The target is ribonuclease VapC from Bacillales.

Target sequence: MSRGYLLDTNIAIAILTNESNVIDFIQQASRDKMPIYFSAITVSEVFAGLKHEEQLLAEKLFTSKRCIDVTSEIAKLAGTLRRNFKRKGRKLKTPDALIIETASVHELTLVSRDSDMKSVEQELDIPRLNIDAN

Starting nanobody, numbered sequentially like the target: EVQLVESGGGLVQPGGSLRLSCTTSTSLFSLTLMGWYRQAPGKQRELVASIFNFGMTDYADSMKGRFTISRDNARNTVFLEMNNLTTEDTAVYYCNAISNSPARDYGDYWGQGTQVTVSS

Modelled complex:
């Protein structure tokens, strides 16, 4: 059983833009007592594209209690994951590998919309939820 | 364009309780984050509690356990229940809303404030 949800960058952006199906998902997670988290990588990616009007909301969403730092353990595992994908002729970008291994180390379910994640889903040892599948 | 009206402030003895209300002119769903801030004389405005339209809450560390934020979407109202008040809680309390509506109501909106005074 998962200890909570790790929300991918696209999901975090959807919260900031008040997208109703994502908001409904988070409301259900709250009713189920499933905590939500973000990788520090996601925080970096969101802030890189952040609009001025989104600044206050993003600061309130990404408090330290919901953000997970990249540790050397996560970094080593992410590098190994990328090497294994490369050996199979597949590219996995570093931000994605870090997010995947953050979910693995913290025993979280990765929540995303990324079709690249769907193409590699069979090789991942972590639970993944595609929010758009339903 | 978003109007926030606070009520429920007043004078209370130490150890007492108050319930603050903030009624909005717009559906609470479109107000992504609602919150209560306070400002004591000579001090900076500080967060007390906030609540997202999806129900997630945050509290300042010093208020955790004594104060509870909640929302009633049917009445477009956000509440702050304040218990075990001390003189250190004396301040003007402000309702705040952050709208992220795609229509064009992006903004950081503030009410006029309501005075809470804790005194023997």
């Amino acid at each position: 059983m998962s200890r909570g949800y790790l929300l991918d960058t696209n999901i975090a952006i959807a919260i900031l833009t008040n997208e109703s199906n994502v908001i409904d998902f988070i409301q259900q997670a709250s009713r189920d007592k499933m905590p939500i988290y973000f990788s520090a990588i996601t925080v970096s990616e969101v802030f890189a594209g952040l609009k001025h009007e989104e600044q206050l909301l993003a600061e309130k969403l990404f408090t330290s209690k919901r953000c997970i730092d990249v540790t050397s353990e996560i970094a080593k595992l992410a590098g190994t994951l990328r090497r294994n994908f490369k050996r199979k002729g597949r590219k996995l970008k570093t931000p994605d590998a870090l997010i995947i291994e953050t979910a693995s180390v913290h025993e979280l379910t990765l929540v995303s919309r990324d079709s690249d994640m769907k193409s590699v889903e069979q090789e991942l040892d972590i639970p993944r939820l595609n929010i758009d599948a339903n | 364009e978003v109007q926030l009206v606070e009520s429920g402030g007043g004078l209370v003895q130490p150890g007492g309780s108050l319930r603050l209300s903030c009624t909005t002119s717009t559906s609470l769903f479109s107000l992504t984050l609602m919150g209560w801030y306070r400002q004591a004389p000579g001090k900076q405005r500080e967060l007390v509690a906030s609540i997202f339209n999806f129900g997630m809450t945050d509290y300042a560390d010093s208020m955790k356990g004594r104060f509870t934020i909640s929302r009633d979407n049917a009445r477009n109202t956000v509440f702050l229940e304040m218990n075990n008040l001390t003189t250190e809680d004396t301040a003007v309390y402000y309702c705040n809303a952050i709208s992220n509506s795609p229509a064009r109501d992006y903004g950081d909106y503030w009410g006029q404030g309501t005075q809470v005074t804790v005194s023997s």

Nothing here was measured: all structures and outcomes are computed predictions.

## Design 1: Leu33Ile

Problem: What happens when the binder's CDR1 takes the mutation Leu33Ile?

Solution: The modelled interaction is about as strong as before, so the starting design remains the reference. Leucine rests against the target's Lys60, and isoleucine reaches Leu57 as well. Meanwhile, binder Asn53 loses its hydrogen bonds to target Asn18 and Gln27, so gains and losses may cancel.

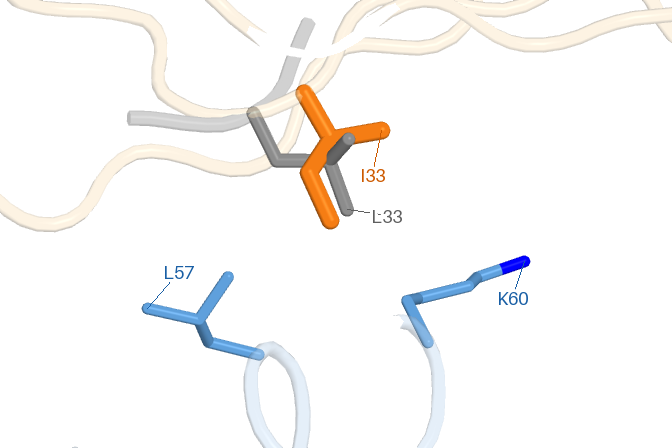
Leu33Ile beside target Leu57 and Lys60, with the old side chain gray, the new one orange and target residues blue. In every panel, a dashed line is a polar contact in that particular model; the discussion ignores those that don't recur across predictions.

## Design 2: Met56Glu

Problem: How does Met56Glu, in CDR2, compare with the reference?

Solution: The modelled interaction gets much stronger, and this becomes the reference. Methionine lies against target Ile36 and Arg66. Glutamate keeps the Ile36 contact and forms a salt bridge with Arg66, so complementary charge is a plausible cause. Binder Asn100 also gains a hydrogen bond to target Glu54.

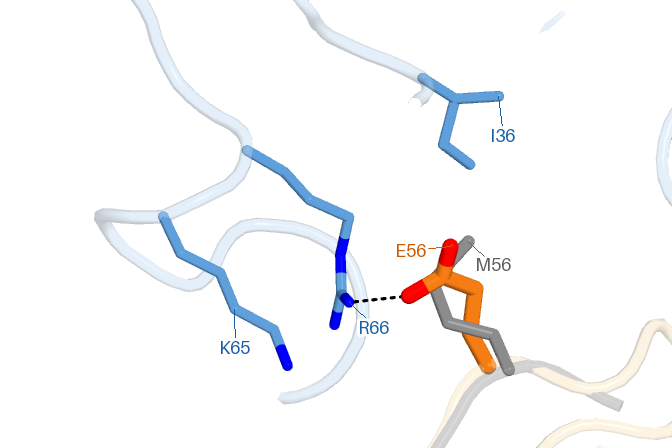
Met56Glu with target Ile36, Lys65 and Arg66.

## Design 3: Asn100Leu

Problem: What follows from Asn100Leu in CDR3?

Solution: A far weaker modelled interaction leaves the reference in place. Asparagine hydrogen-bonds to the target's Leu16 backbone and to Glu54. Leucine is similar in size, but its side chain cannot make such bonds, which may be why the variant has no reliable predicted placement.

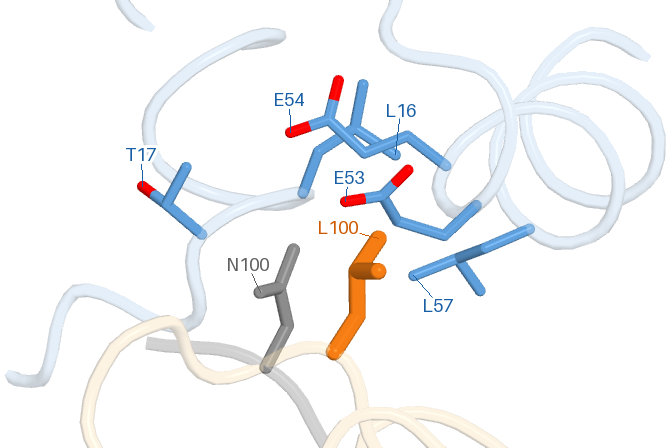
Asn100Leu with target Leu16, Thr17, Glu53, Glu54 and Leu57.

## Design 4: Arg104Lys

Problem: Does Arg104Lys, in CDR3, make a difference?

Solution: Modelled strength hardly moves, and the reference stays. Arginine bonds to the target's Gly49 backbone, touches Lys51 and forms a salt bridge with Glu54, whereas lysine finds no lasting partner. Those contacts are apparently dispensable.

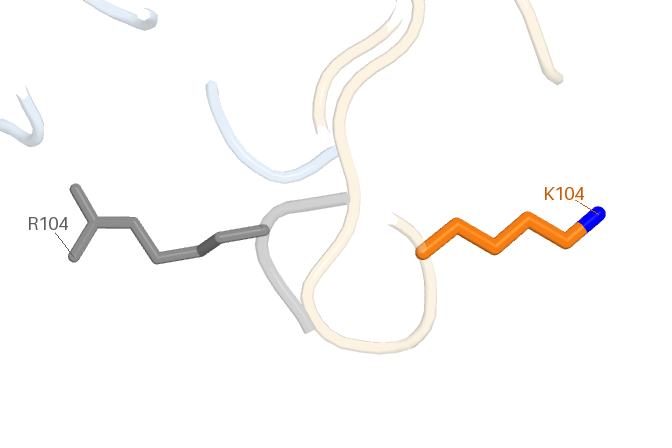
Arg104Lys, with the old binder laid onto the new pose and no target residue near enough to draw.

## Design 5: Phe52Ser/Asp58Trp/Asn100Tyr

Problem: What does Phe52Ser/Asp58Trp/Asn100Tyr do across CDR2 and CDR3?

Solution: It weakens the modelled interaction and is dropped. The binder gives up Phe52's packing on target Lys60 and Leu61, Asp58's salt bridges to Lys65 and Arg66, and Asn100's usual hydrogen bonds. In a different pose, Ser52 meets target Glu123, Trp58 meets Gly89, and Tyr100 meets Leu81, Glu101 and Leu124. No single mutation can be blamed.

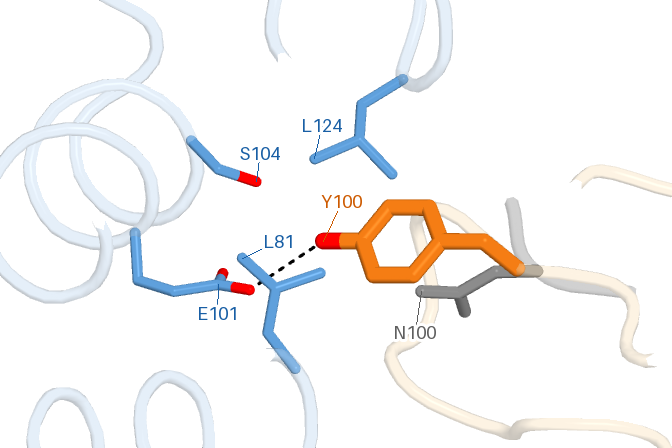
Asn100Tyr with target Leu81, Glu101, Ser104 and Leu124, the old binder laid onto the new pose.

## Design 6: Asn100Tyr

Problem: How does Asn100Tyr fare alone?

Solution: The modelled interaction gets much weaker, so the reference holds. Tyrosine lies across target Leu16, Thr17, Glu54 and Leu57 without making asparagine's hydrogen bonds. Broader packing seems a poor substitute, even though binder Thr32 now bonds to the Leu16 backbone.

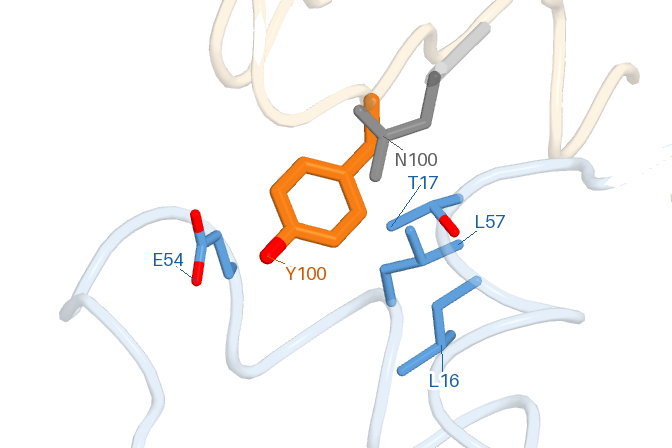
Asn100Tyr with target Leu16, Thr17, Glu54 and Leu57.

## Design 7: Asn100Arg

Problem: And Asn100Arg, which puts a positive charge there?

Solution: This too greatly weakens the modelled interaction and is discarded. Arginine forms a salt bridge with target Glu54 and contacts Thr17 and Asn18, but loses the Leu16 backbone bond and sits near the like charge of Lys51. That lost bond is common to the replacements so far, suggesting the site needs asparagine's particular geometry.

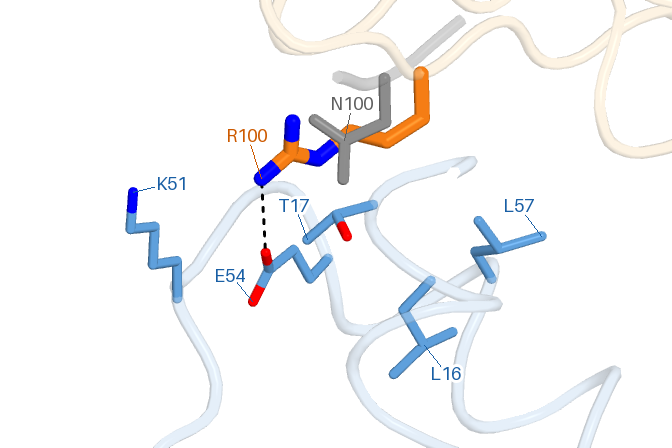
Asn100Arg with target Leu16, Thr17, Lys51, Glu54 and Leu57.

## Design 8: Phe52Gly

Problem: What is the effect of Phe52Gly in CDR2?

Solution: Modelled strength falls sharply, and the reference is kept. The phenylalanine ring covers target Lys60 and Leu61; with glycine, the binder cannot be placed with confidence. Lost nonpolar packing is a likely cause, though glycine may also loosen the loop.

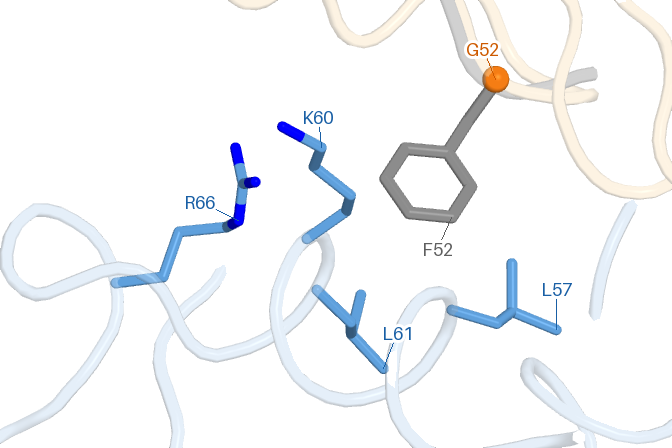
Phe52Gly laid onto the earlier pose, with target Leu57, Lys60, Leu61 and Arg66.

## Design 9: Tyr106Phe

Problem: What comes of removing a hydroxyl from CDR3 with Tyr106Phe?

Solution: The modelled interaction gets stronger, giving a new reference that carries Met56Glu/Tyr106Phe. Tyrosine touches target Glu53 and Glu54 and bonds to the Glu53 backbone; phenylalanine simply rests on Glu53. Binder Leu33 and Ile98 gain contact with target Leu56, while binder Asp58 switches from Lys65 and Arg66 to Lys60. The gain may come from this resettling.

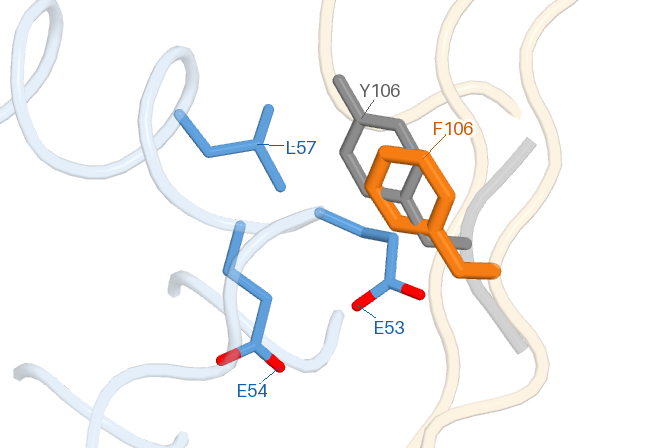
Tyr106Phe with target Glu53, Glu54 and Leu57.

## Design 10: Ser50Val

Problem: Where does Ser50Val, in CDR2, leave the design?

Solution: With a weaker modelled interaction, so it is not kept. Serine only grazes target Lys60, while valine presses against it. A branched, nonpolar group may suit the surroundings of that charged side chain poorly, but the contacts do not settle the cause.

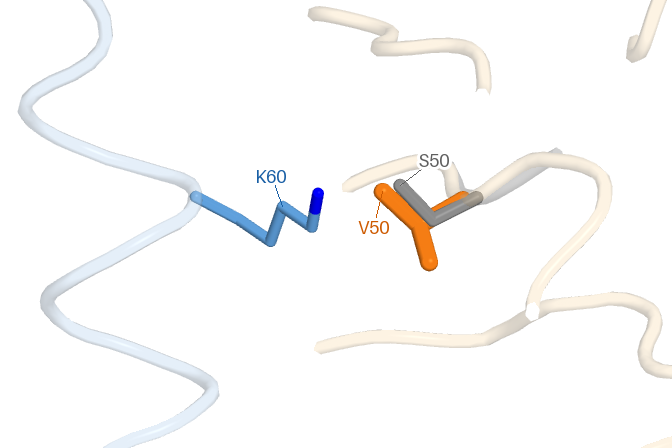
Ser50Val beside target Lys60.

## Design 11: Asn100Leu

Problem: How does Asn100Leu behave now that the binder carries Phe106?

Solution: Again the modelled interaction is far weaker, and the reference stands. This time leucine can be placed, against target Glu54 and Leu57. It lacks asparagine's bonds to Leu16 and Glu54 and its contact with Thr17, supporting the inference that packing alone is insufficient here.

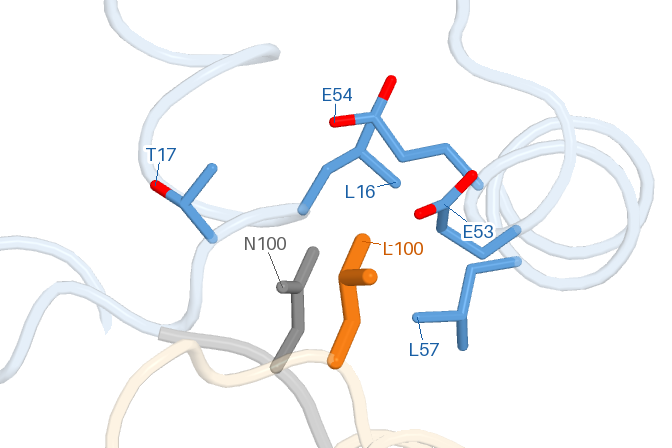
Asn100Leu with target Leu16, Thr17, Glu53, Glu54 and Leu57.

## Design 12: Ser30Gln/Phe54Met/Asn100Pro

Problem: What happens with Ser30Gln/Phe54Met/Asn100Pro, one mutation in each CDR?

Solution: The modelled interaction weakens greatly, and none is carried forward. In the reference, Ser30 brushes target Asn18, Phe54 sits on the hydrophobic Ile15, Ile23 and Ile26, and Asn100 bonds to Leu16 and Glu54. The variant has no dependable pose. Losing Asn100 could suffice, but the effects cannot be separated.

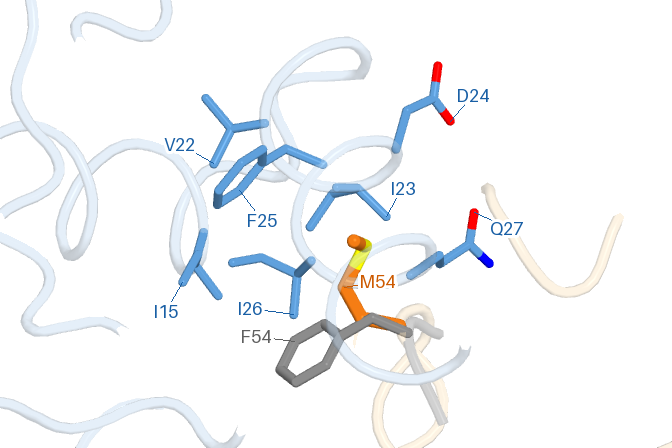
Phe54Met laid onto the earlier pose, with target Ile15 and the stretch from Val22 to Gln27.

## Design 13: Phe52Trp

Problem: Does the larger ring of Phe52Trp change anything?

Solution: Modelled strength stays about level, and so the reference is unchanged. Tryptophan keeps phenylalanine's contacts with target Lys60 and Leu61 and adds Ile15 and Leu57. Elsewhere, binder Leu33 and Ile98 lose touch with target Leu56, perhaps offsetting this. The site appears to accept either ring.

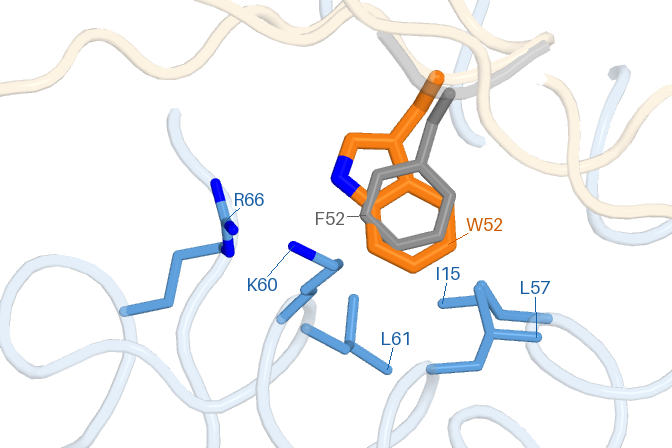
Phe52Trp with target Ile15, Leu57, Lys60, Leu61 and Arg66.

## Design 14: Leu33Ala/Ser50Thr/Phe54Thr

Problem: How does Leu33Ala/Ser50Thr/Phe54Thr, in CDR1 and CDR2, turn out?

Solution: Its modelled interaction is much weaker, and it is set aside. In the reference, Leu33 covers target Leu56, Leu57 and Lys60, Phe54 covers Ile15, Ile23 and Ile26, and Ser50 just reaches Lys60. Shrinking the large side chains plausibly strips away hydrophobic packing, but the pose is too uncertain to confirm this.

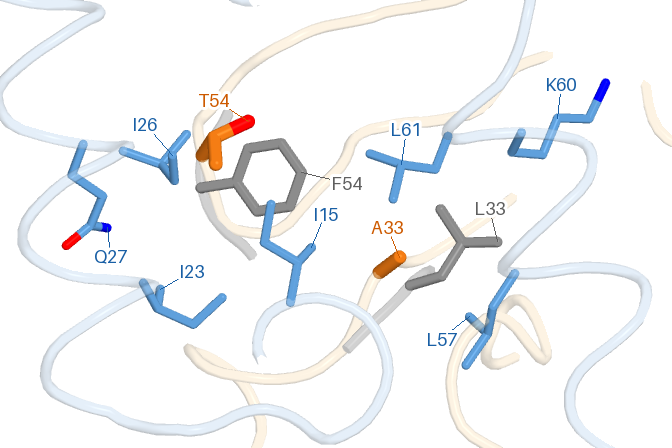
Phe54Thr and Leu33Ala laid onto the earlier pose, with target Ile15, Ile23, Ile26, Gln27, Leu57, Lys60 and Leu61.

## Design 15: Pro102Ile

Problem: What does Pro102Ile do in CDR3?

Solution: It makes the modelled interaction far weaker, so proline stays. Proline skims target Thr17, Asn18 and Glu19. Isoleucine settles on Thr17, which binder Asn100 no longer touches. The contacts hardly explain so large a loss; proline's rigidity may help shape the loop.

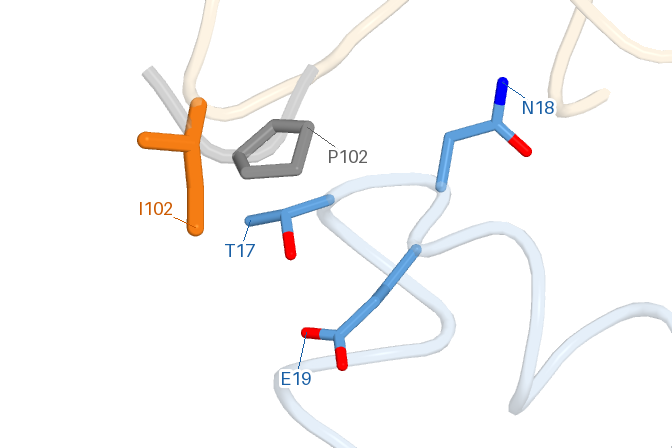
Pro102Ile with target Thr17, Asn18 and Glu19.

## Design 16: Thr32Asn/Phe52Trp/Asp108Asn

Problem: What results from Thr32Asn/Phe52Trp/Asp108Asn, spread over all three CDRs?

Solution: The modelled interaction strengthens, and this becomes the reference. Asn32 keeps threonine's contact with target Leu57 and adds hydrogen bonds to the Ile15 and Leu16 backbone. Trp52 extends the old ring's packing to Leu57. Asn108 grazes target Leu56, where aspartate had no stable contact. Phe52Trp alone was neutral, so the new backbone bonds are an attractive explanation, but neither asparagine mutation is tested separately.

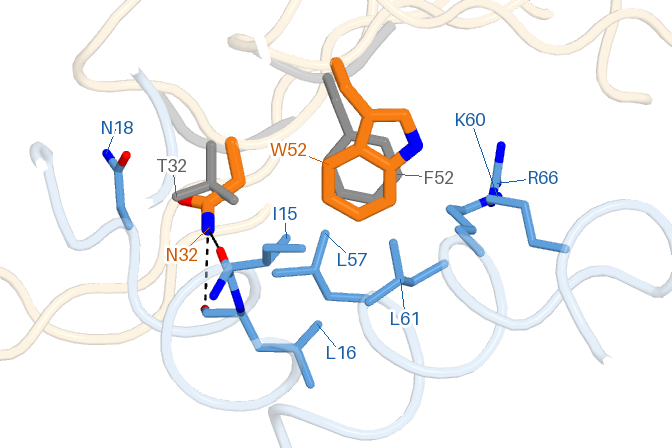
Phe52Trp and Thr32Asn with target Ile15, Leu16, Asn18, Leu57, Lys60, Leu61 and Arg66.

## Design 17: Asp58Glu/Ile98Val/Phe106Glu

Problem: How does Asp58Glu/Ile98Val/Phe106Glu, in CDR2 and CDR3, compare?

Solution: The modelled interaction gets much weaker, and the reference remains. Glu58 keeps aspartate's salt bridge to target Arg66 but merely touches Lys65. Val98 retains Leu56 and Leu57 but loses Lys60. Glu106 leaves the ring's place on target Glu53 and Glu54 for His52. Repulsion from those acids may contribute, though the individual effects are unknown.

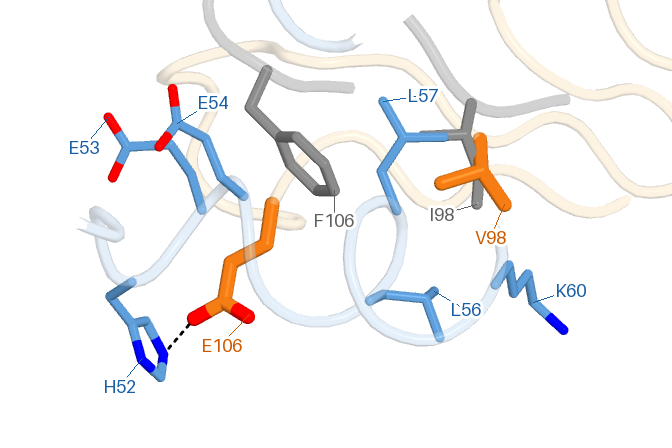
Ile98Val and Phe106Glu with target His52, Glu53, Glu54, Leu56, Leu57 and Lys60.

## What the target asks of a binder

The best is design 16, which carries Thr32Asn/Phe52Trp/Met56Glu/Tyr106Phe/Asp108Asn. Its predicted interface is confident, and its modelled interaction is far stronger than the starting design's.

Final sequence: EVQLVESGGGLVQPGGSLRLSCTTSTSLFSLNLMGWYRQAPGKQRELVASIWNFGETDYADSMKGRFTISRDNARNTVFLEMNNLTTEDTAVYYCNAISNSPARDFGNYWGQGTQVTVSS

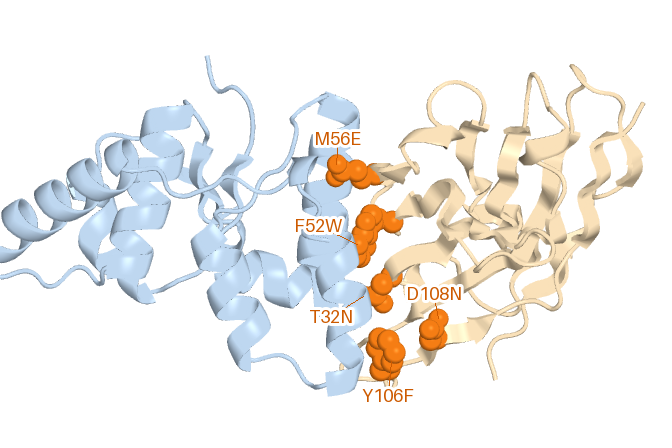
The final complex, target pale blue and binder pale orange, with side chains that differ from the start as orange spheres.

The predictions favor hydrophobic cover for the target's helices. The binder supplies an aromatic ring at 52 over Leu57, Lys60 and Leu61, Phe54 over Ile15, Ile23 and Ile26, and Leu33 and Ile98 around Leu57 and Lys60. At 106, phenylalanine is preferred to tyrosine against target Glu53 and Glu54.

They also favor compact polar side chains facing the target's backbone: Asn100 toward Leu16 and, less certainly, Asn32 toward Ile15 and Leu16. Acidic residues at binder 56 and 58 suit the region around target Lys65 and Arg66, although in the final model Asp58 makes the salt bridges while Glu56 rests on Ile36.

The predictions argue against replacing binder Asn100 or Pro102, removing the ring at 52, or putting valine at 50. Shrinking Phe54 and placing an acid at 106 also look unfavorable, but both appear only alongside other mutations.